Nanobody design against Immunity protein 53

The target is Immunity protein 53 from Bacteroidota, possibly a single domain of it: MNNIFEWLVNWFNSNCDGDWEHENGIKIYTVSNPGWFISIGLRDTPLEDKIIESELIEKSDDDWYFYGIKSAKFEASGDTNKLIFLLTKFKELVEAAATERL

Starting nanobody, numbered sequentially rather than by an antibody scheme: QVQLVESGGGLAKPGGSLRLSCVATGTRLRLPLLGWYRQAPGKDRELVAEISSEGSTNYADSVKGRFTISRDDAKNAVYLQMSDLKSEDTAVYYCNIIISFGGIIPSSAITYWGQGTRVTVSS

The two are predicted to dock like this:
């Protein structure tokens, strides 16, 4: 739990430069399905031009999620148990992009 | 797994009528926008009609006054009533749906297409 949120805090901080944070942000909502919705701005990050086609994975009414990247935005949603899972997917995408630059 | 099942296509004479149905299965998520598209041989797929969750409709100019779109949210279904059919209405008709999450449509818009139902209008 603390590791993924600590990672997210550090990632956000590493992108702040006095300008980036005015046009990018992290939004986490609850939605009435019930579940979570996540939106993370990616402009001027290594993921800006990445395209991951969204695909809904729905195993049951209580076990579902999607995530993707389009138009410089990571968007994800999932059932009430998916918040950590989806943030971990985001971390994996960030880390994969960093490796590709090396 | 989301699946779309279209039905109601077939052969009609000019001036005739057909009613197309499309039912979405494999999801209970909200469907904010439902639509019908068509593709005639050698042409690009084009919008025929669409209907929002609030009931607002939009029609291609070529079908206005002849076709009516409707929806049944309890059944995850959309319908197209086609009247005064013309030979230029001959095409494969596709159902299209958009998924939302608690009323939020992601920027990447999760959409699904059916496999199509053929409509042939000939004298």
């Amino acid at each position: 739990m603390n590791n993924i949120f600590e990672w997210l805090v550090n990632w956000f901080n590493s992108n702040c430069d006095g300008d980036w944070e005015h046009e990018n942000g992290i939004k986490i909502y609850t939605v009435s399905n019930p579940g979570w919705f996540i939106s993370i701005g990616l402009r001027d990050t290594p993921l800006e031009d990445k395209i991951i086609e969204s695909e809904l994975i729905e195993k049951s009414d209580d076990d579902w999620y999607f995530y993707g990247i389009k138009s410089a935005k990571f968007e994800a949603s999932g059932d009430t148990n998916k918040l950590i899972f989806l943030l971990t997917k985001f971390k994996e995408l960030v880390e994969a992009a960093a490796t590709e630059r090396l | 797994q989301v699946q779309l099942v279209e039905s109601g296509g077939g052969l009609a004479k000019p001036g005739g009528s057909l009613r197309l149905s499309c039912v979405a299965t494999g999801t209970r998520l909200r469907l904010p926008l439902l639509g019908w598209y068509r593709q005639a041989p050698g042409k690009d797929r084009e919008l025929v009609a669409e209907i929002s969750s609030e009931g607002s409709t939009n029609y291609a100019d070529s079908v206005k006054g002849r076709f009516t779109i409707s929806r049944d949210d309890a059944k995850n279904a959309v319908y197209l009533q086609m009247s005064d059919l013309k030979s230029e209405d001959t095409a494969v008709y596709y159902c299209n749906i958009i998924i939302s999450f608690g009323g939020i449509i992601p920027s990447s818009a999760i959409t699904y297409w059916g496999q199509g139902t053929r409509v042939t209008v000939s004298s």

Every structure and every effect on binding described here was computed, not measured.

1. The first design carried P32R in the nanobody's CDR1, where proline had no consistent contact with the target. The result was a large predicted gain, and this design became the parent. R32 only grazed target L56, but binder R30 formed new salt bridges with target E58 and D61. Binder T27 lost its hydrogen bond to E58, and binder L29 its contact with L56. Removing the rigid proline probably let the loop rearrange toward these acidic residues.

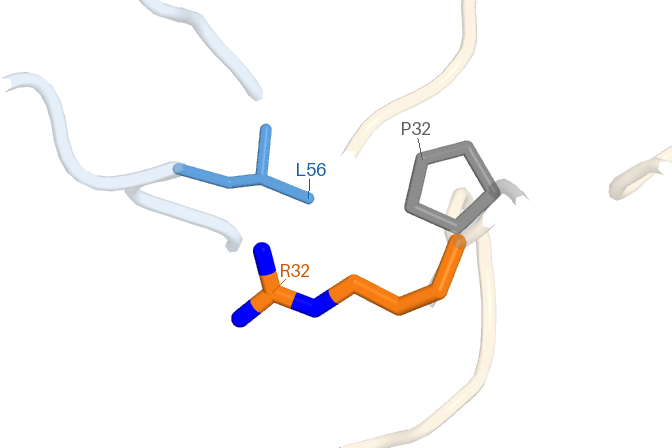
P32R near target L56, with the old binder overlaid on the new pose, the old side chain gray, the new one orange and target residues blue. Here and below, any dashes link polar atoms that lie close in one sampled model; the description keeps to bonds found in a majority of the models.

2. P106R replaced a CDR3 proline that rested against target F37, F66 and E75. Predicted binding was much weaker, and the parent was kept. The variant could not be placed reliably on the target. Although E75 offered an opposite charge, a long, flexible arginine was probably a poor substitute for a compact ring lying against phenylalanines.

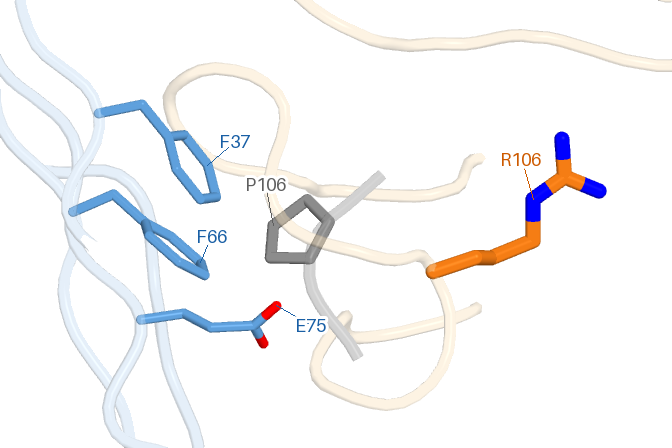
P106R overlaid on the parent's pose, with target F37, F66 and E75.

3. In CDR1, R30K changed the arginine that formed salt bridges with target E58 and D61. Predicted affinity decreased sharply, and the binding mode became uncertain. Lysine kept the positive charge, so charge alone appeared insufficient. Arginine's longer reach and broad guanidinium group may be needed to engage both carboxylates.

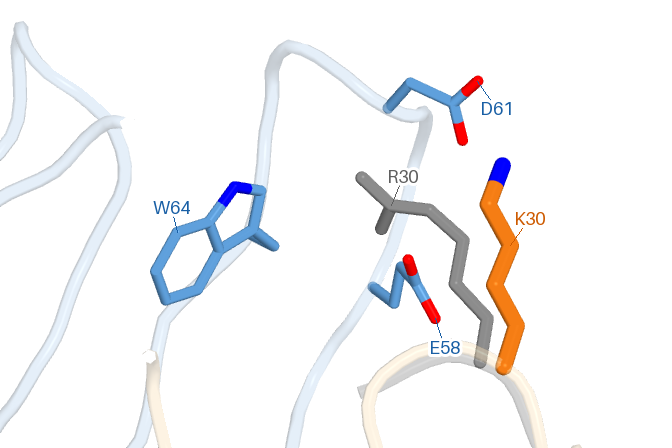
R30K overlaid on the parent's pose, with target E58, D61 and W64.

4. S100Y enlarged a CDR3 serine that only brushed target N33. Predicted binding was essentially unchanged, so the mutation was not kept. Tyrosine likewise made little contact, suggesting that this side chain pointed away from the interface. Elsewhere, binder R32 gained a salt bridge with target E55, and binder S108 gained a backbone hydrogen bond with target S54 and contact with I69. Binder P106 lost contact with target F37.

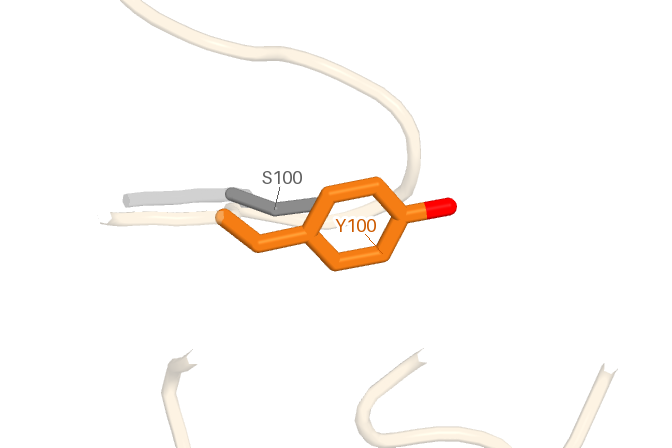
S100Y, with no target residue near enough to be drawn.

5. S53M altered a CDR2 serine that also lay at the fringe of target N33. The mutation was predicted to weaken binding greatly, and no dependable model of the complex emerged. Such a slight original contact did not explain the result, though methionine may have crowded the neighbouring loops.

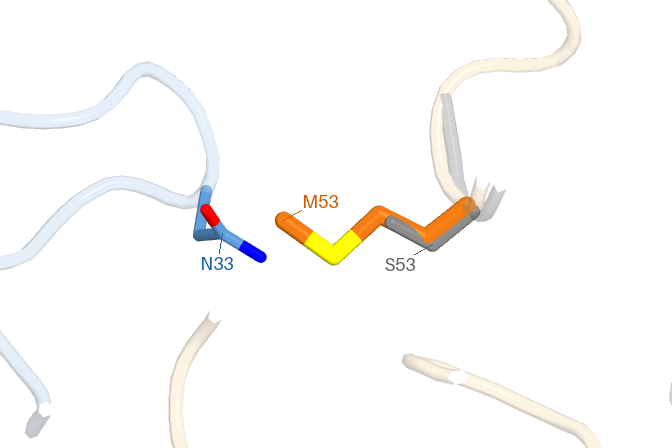
S53M overlaid on the parent's pose, with target N33.

6. P106K returned to the CDR3 proline lying against target F37, F66 and E75. A large predicted loss followed, with no well-defined placement on the target. Lysine and arginine had now behaved alike here. Both introduced charge beside aromatic rings and removed proline's backbone constraint, and either effect could have been responsible.

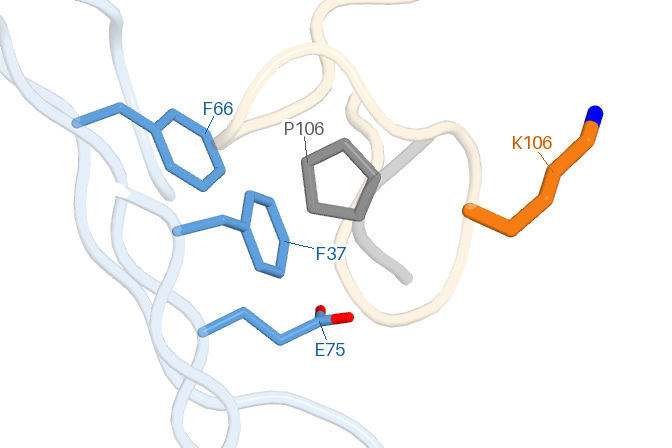
P106K overlaid on the parent's pose, with target F37, F66 and E75.

7. R28Y exchanged a CDR1 arginine that leaned on target E58 and formed a salt bridge with D61. Predicted affinity fell steeply, leaving the arrangement of the complex unresolved. Tyrosine can donate a hydrogen bond but has no positive charge, so losing the ion pair was a likely cause.

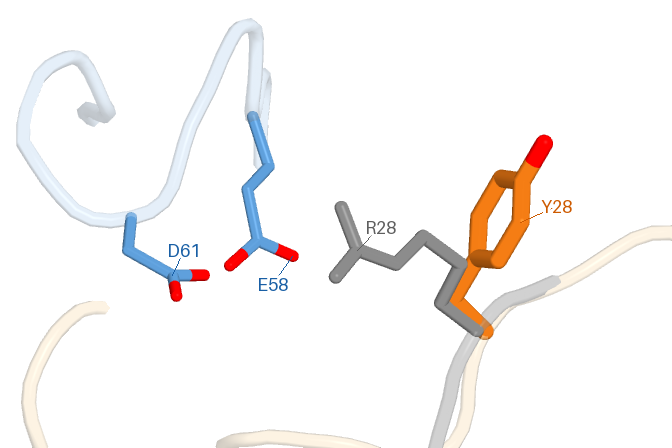
R28Y overlaid on the parent's pose, with target E58 and D61.

8. R30Y put tyrosine in place of the CDR1 arginine paired with target E58 and D61. Predicted binding was far weaker, and the variant's position on the target was uncertain. Neither a neutral aromatic ring nor lysine had substituted for R30, which suggested that both its charge and its shape mattered.

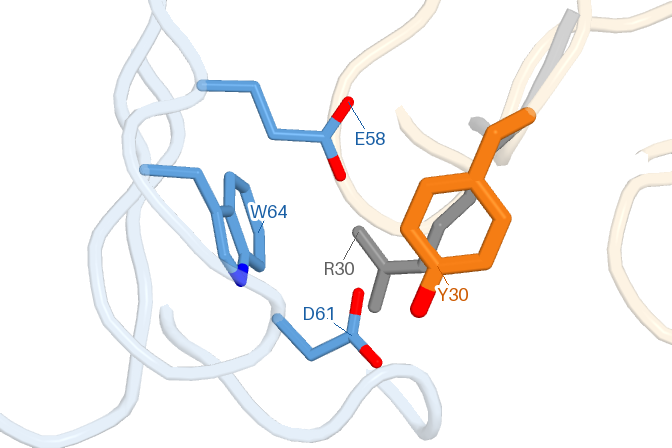
R30Y overlaid on the parent's pose, with target E58, D61 and W64.

9. F101W enlarged the CDR3 phenylalanine nestled among target F37, L56, W64, F66 and S77. This was predicted to weaken binding severely, and it gave no trustworthy binding mode. Tryptophan is also aromatic, but it is bulkier and carries a polar NH. The largely hydrophobic pocket probably fitted phenylalanine too closely to accept it.

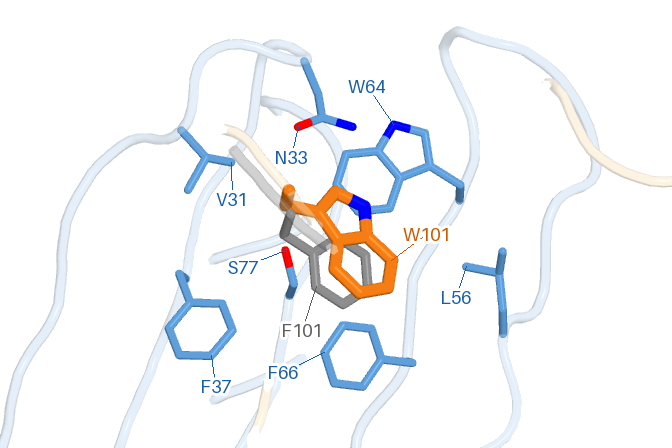
F101W with target residues including F37, L56, W64, F66 and S77.

10. L31K introduced a charge in CDR1, where leucine touched target N33, L56 and W64. Predicted affinity decreased, and the parent stayed. K31 hydrogen-bonded to the backbone of N33 but gave up the hydrophobic contacts. Binder R32 took over the salt bridge with target E58 from R30, which also lay less closely against D61. Binder I99 lost contact with target F66, while binder S108 engaged target S54 and I69. The new polar contacts apparently did not repay the lost packing.

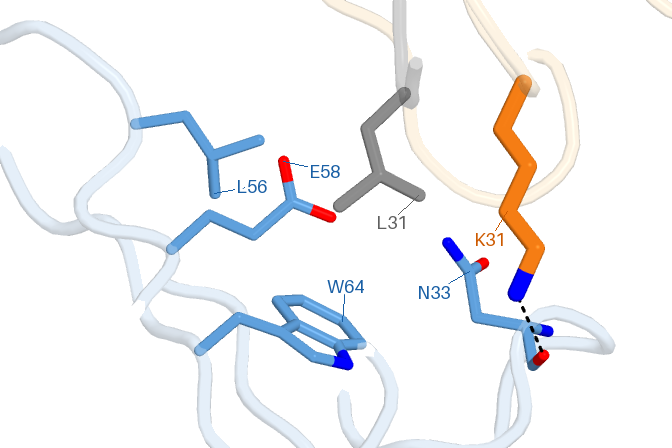
L31K with target N33, L56, E58 and W64.

11. I99P placed proline in CDR3, where isoleucine contacted target L56 and F66. Predicted binding was much stronger, and this design, P32R/I99P, became the parent. P99 retained only the L56 contact, while binder A109 now met F66. Binder S108 gained a backbone-to-backbone hydrogen bond with target S54 and contact with I69. Those S108 contacts had also appeared in designs 4 and 10 without a predicted gain, so they were unlikely to be the whole explanation. Proline may have stiffened CDR3 in a shape suited to the target.

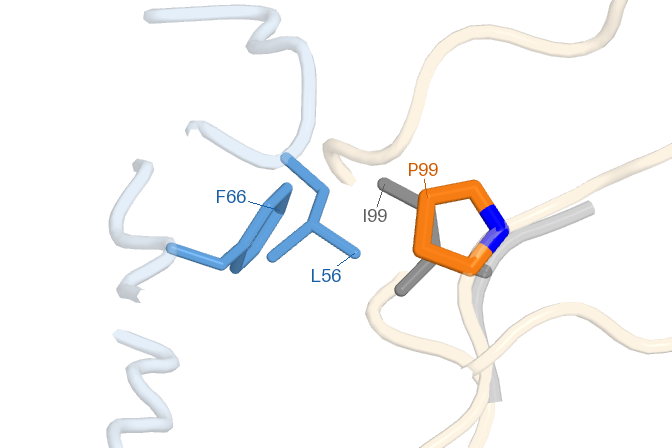
I99P with target L56 and F66.

12. I110N changed a CDR3 isoleucine that lay against target E53 and S54 and shared a backbone hydrogen bond with S54. Against the new parent, this was a large predicted loss, and the complex could not be modelled with confidence. Asparagine could in principle keep the backbone bond. However, isoleucine's branched, nonpolar side chain favors an extended backbone and may have supported that pairing.

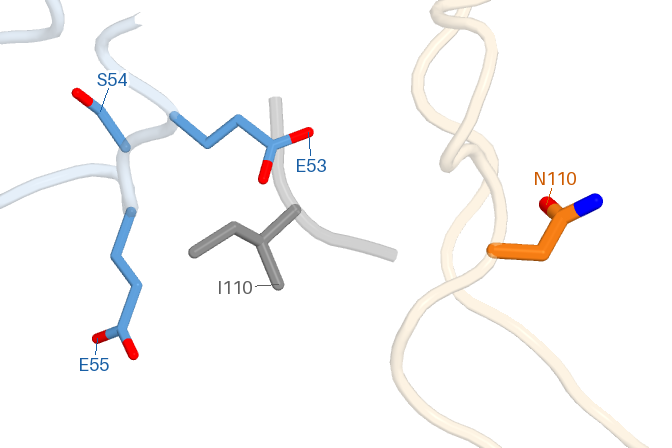
I110N overlaid on the parent's pose, with target E53, S54 and E55.

13. S108G removed the side chain of a CDR3 serine that touched target G68 and I69 and hydrogen-bonded to S54, backbone to backbone. Predicted affinity dropped markedly, and the variant had no reliable placement. Glycine probably sacrificed the close contact and made this stretch of the loop too flexible.

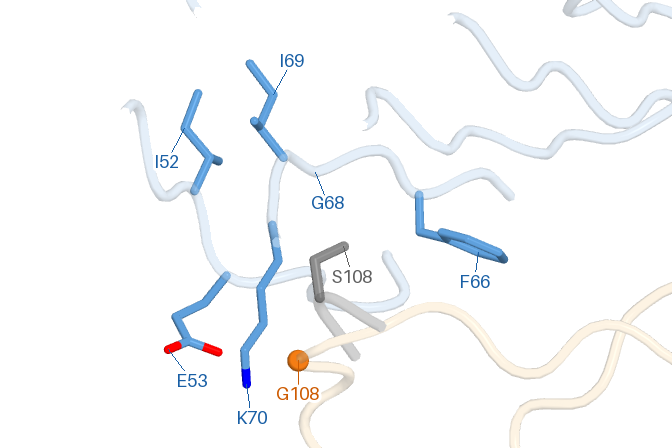
S108G with target residues including F66, G68, I69 and K70.

14. F101Y added a hydroxyl to the CDR3 ring surrounded by target F37, L56, W64, F66 and S77. The predicted loss was large. Tyrosine touched all the same residues, so the contacts alone did not account for it. Burying a hydroxyl without a hydrogen-bond partner is costly, and together with F101W this suggested little tolerance for extra bulk or polarity.

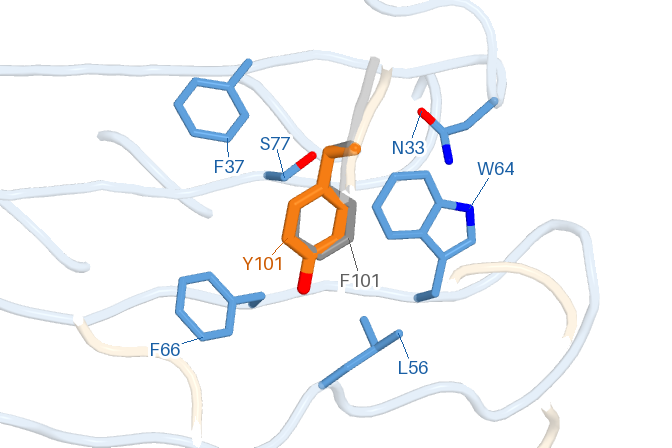
F101Y with target N33, F37, L56, W64, F66 and S77.

15. S108E brought glutamate to the CDR3 serine that paired with the backbone of target S54 and sat against G68 and I69. Binding was predicted to weaken greatly, with no clear binding mode. Glutamate may have been too long for the site, and its charge unsuited to the nearby target E53 and E55. Taken with S108G, this pointed to a need for a small side chain, though more than glycine offers.

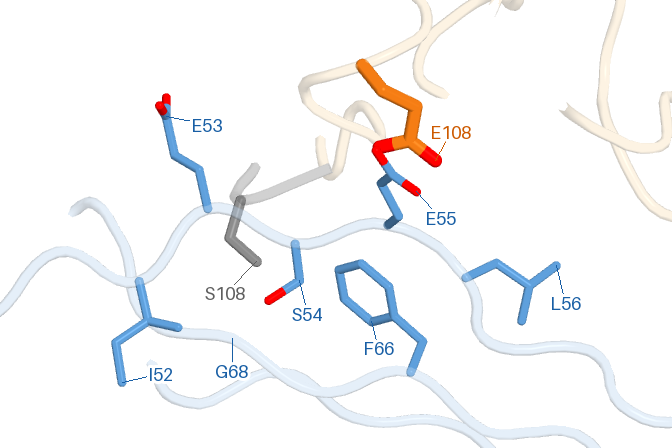
S108E overlaid on the parent's pose, with target residues including E53, S54, E55 and G68.

16. G102T added a branched side chain at a CDR3 glycine whose backbone hydrogen-bonded to target N33. Predicted binding became far weaker, and the orientation on the target was left in doubt. Glycine permits tight turns and close approach, either of which threonine could have obstructed.

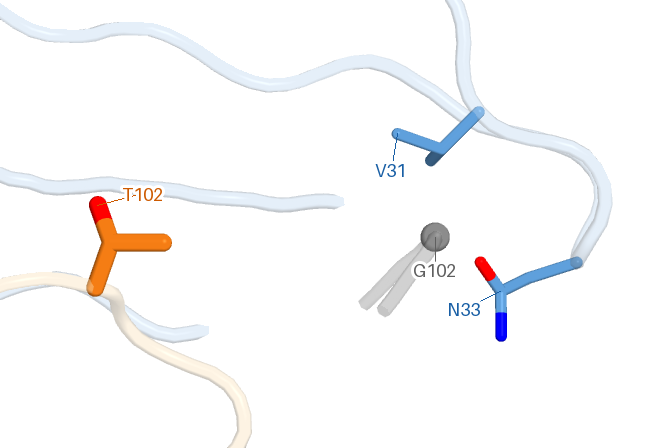
G102T overlaid on the parent's pose, with target V31 and N33.

17. I104R replaced the CDR3 isoleucine resting on target F37. Predicted affinity decreased greatly, no convincing complex was obtained, and the parent was retained. Arginine can stack on aromatic rings, but this surface seemed to prefer a compact, nonpolar partner.

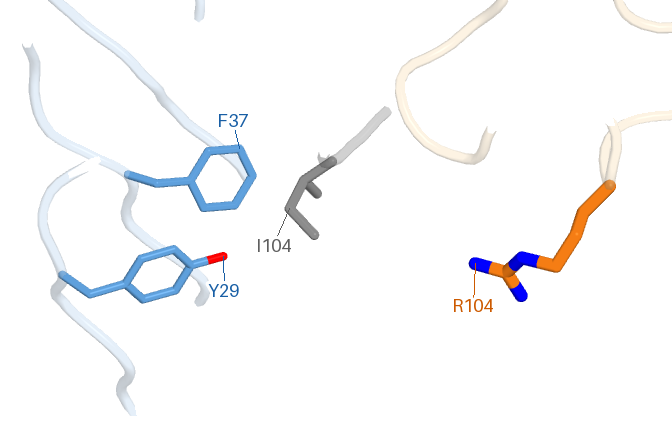
I104R overlaid on the parent's pose, with target Y29 and F37.

The best design was P32R/I99P, with a confidently modelled interface and much stronger predicted binding than the starting nanobody: QVQLVESGGGLAKPGGSLRLSCVATGTRLRLRLLGWYRQAPGKDRELVAEISSEGSTNYADSVKGRFTISRDDAKNAVYLQMSDLKSEDTAVYYCNIIPSFGGIIPSSAITYWGQGTRVTVSS

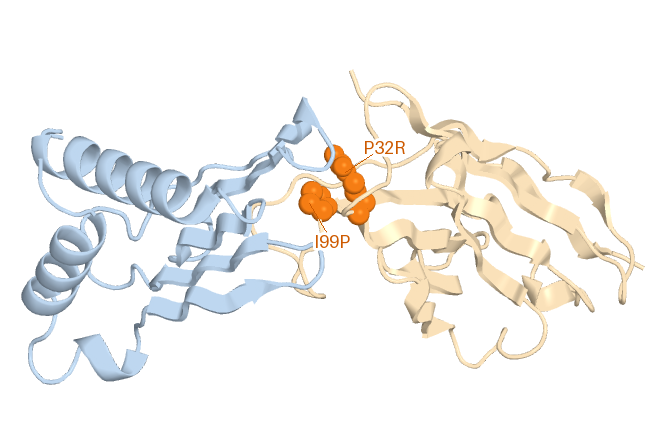
The whole final complex, with the target pale blue, the binder pale orange and the side chains changed by P32R/I99P as orange spheres.

For this target, the predictions favored a closely fitted hydrophobic core. Binder F101 filled the pocket formed by target F37, L56, W64, F66 and S77, with binder L31, I104 and P106 covering the nonpolar surface around it. Beside the core, target E58 and D61 were best met by arginines at binder positions 28 and 30, joined at E58 by R32 in the final model.

The predictions also favored a CDR3 shaped for backbone hydrogen bonds: glycine at 102 to approach target N33, and serine at 108 and isoleucine at 110 to pair with target S54. Binder S107 and Y112 added hydrogen bonds to target E75 and E55, but were never varied. Both predicted gains, arginine at 32 and proline at 99, seemed to act largely through loop shape.

The changes the predictions argued against were added bulk or polarity at binder position 101, positive charge at 31, 104 or 106, replacing R28 or R30, and enlarging S53, G102 or S108. Glycine at 108 and asparagine at 110 were also disfavored, whereas position 100 accepted tyrosine with no predicted benefit.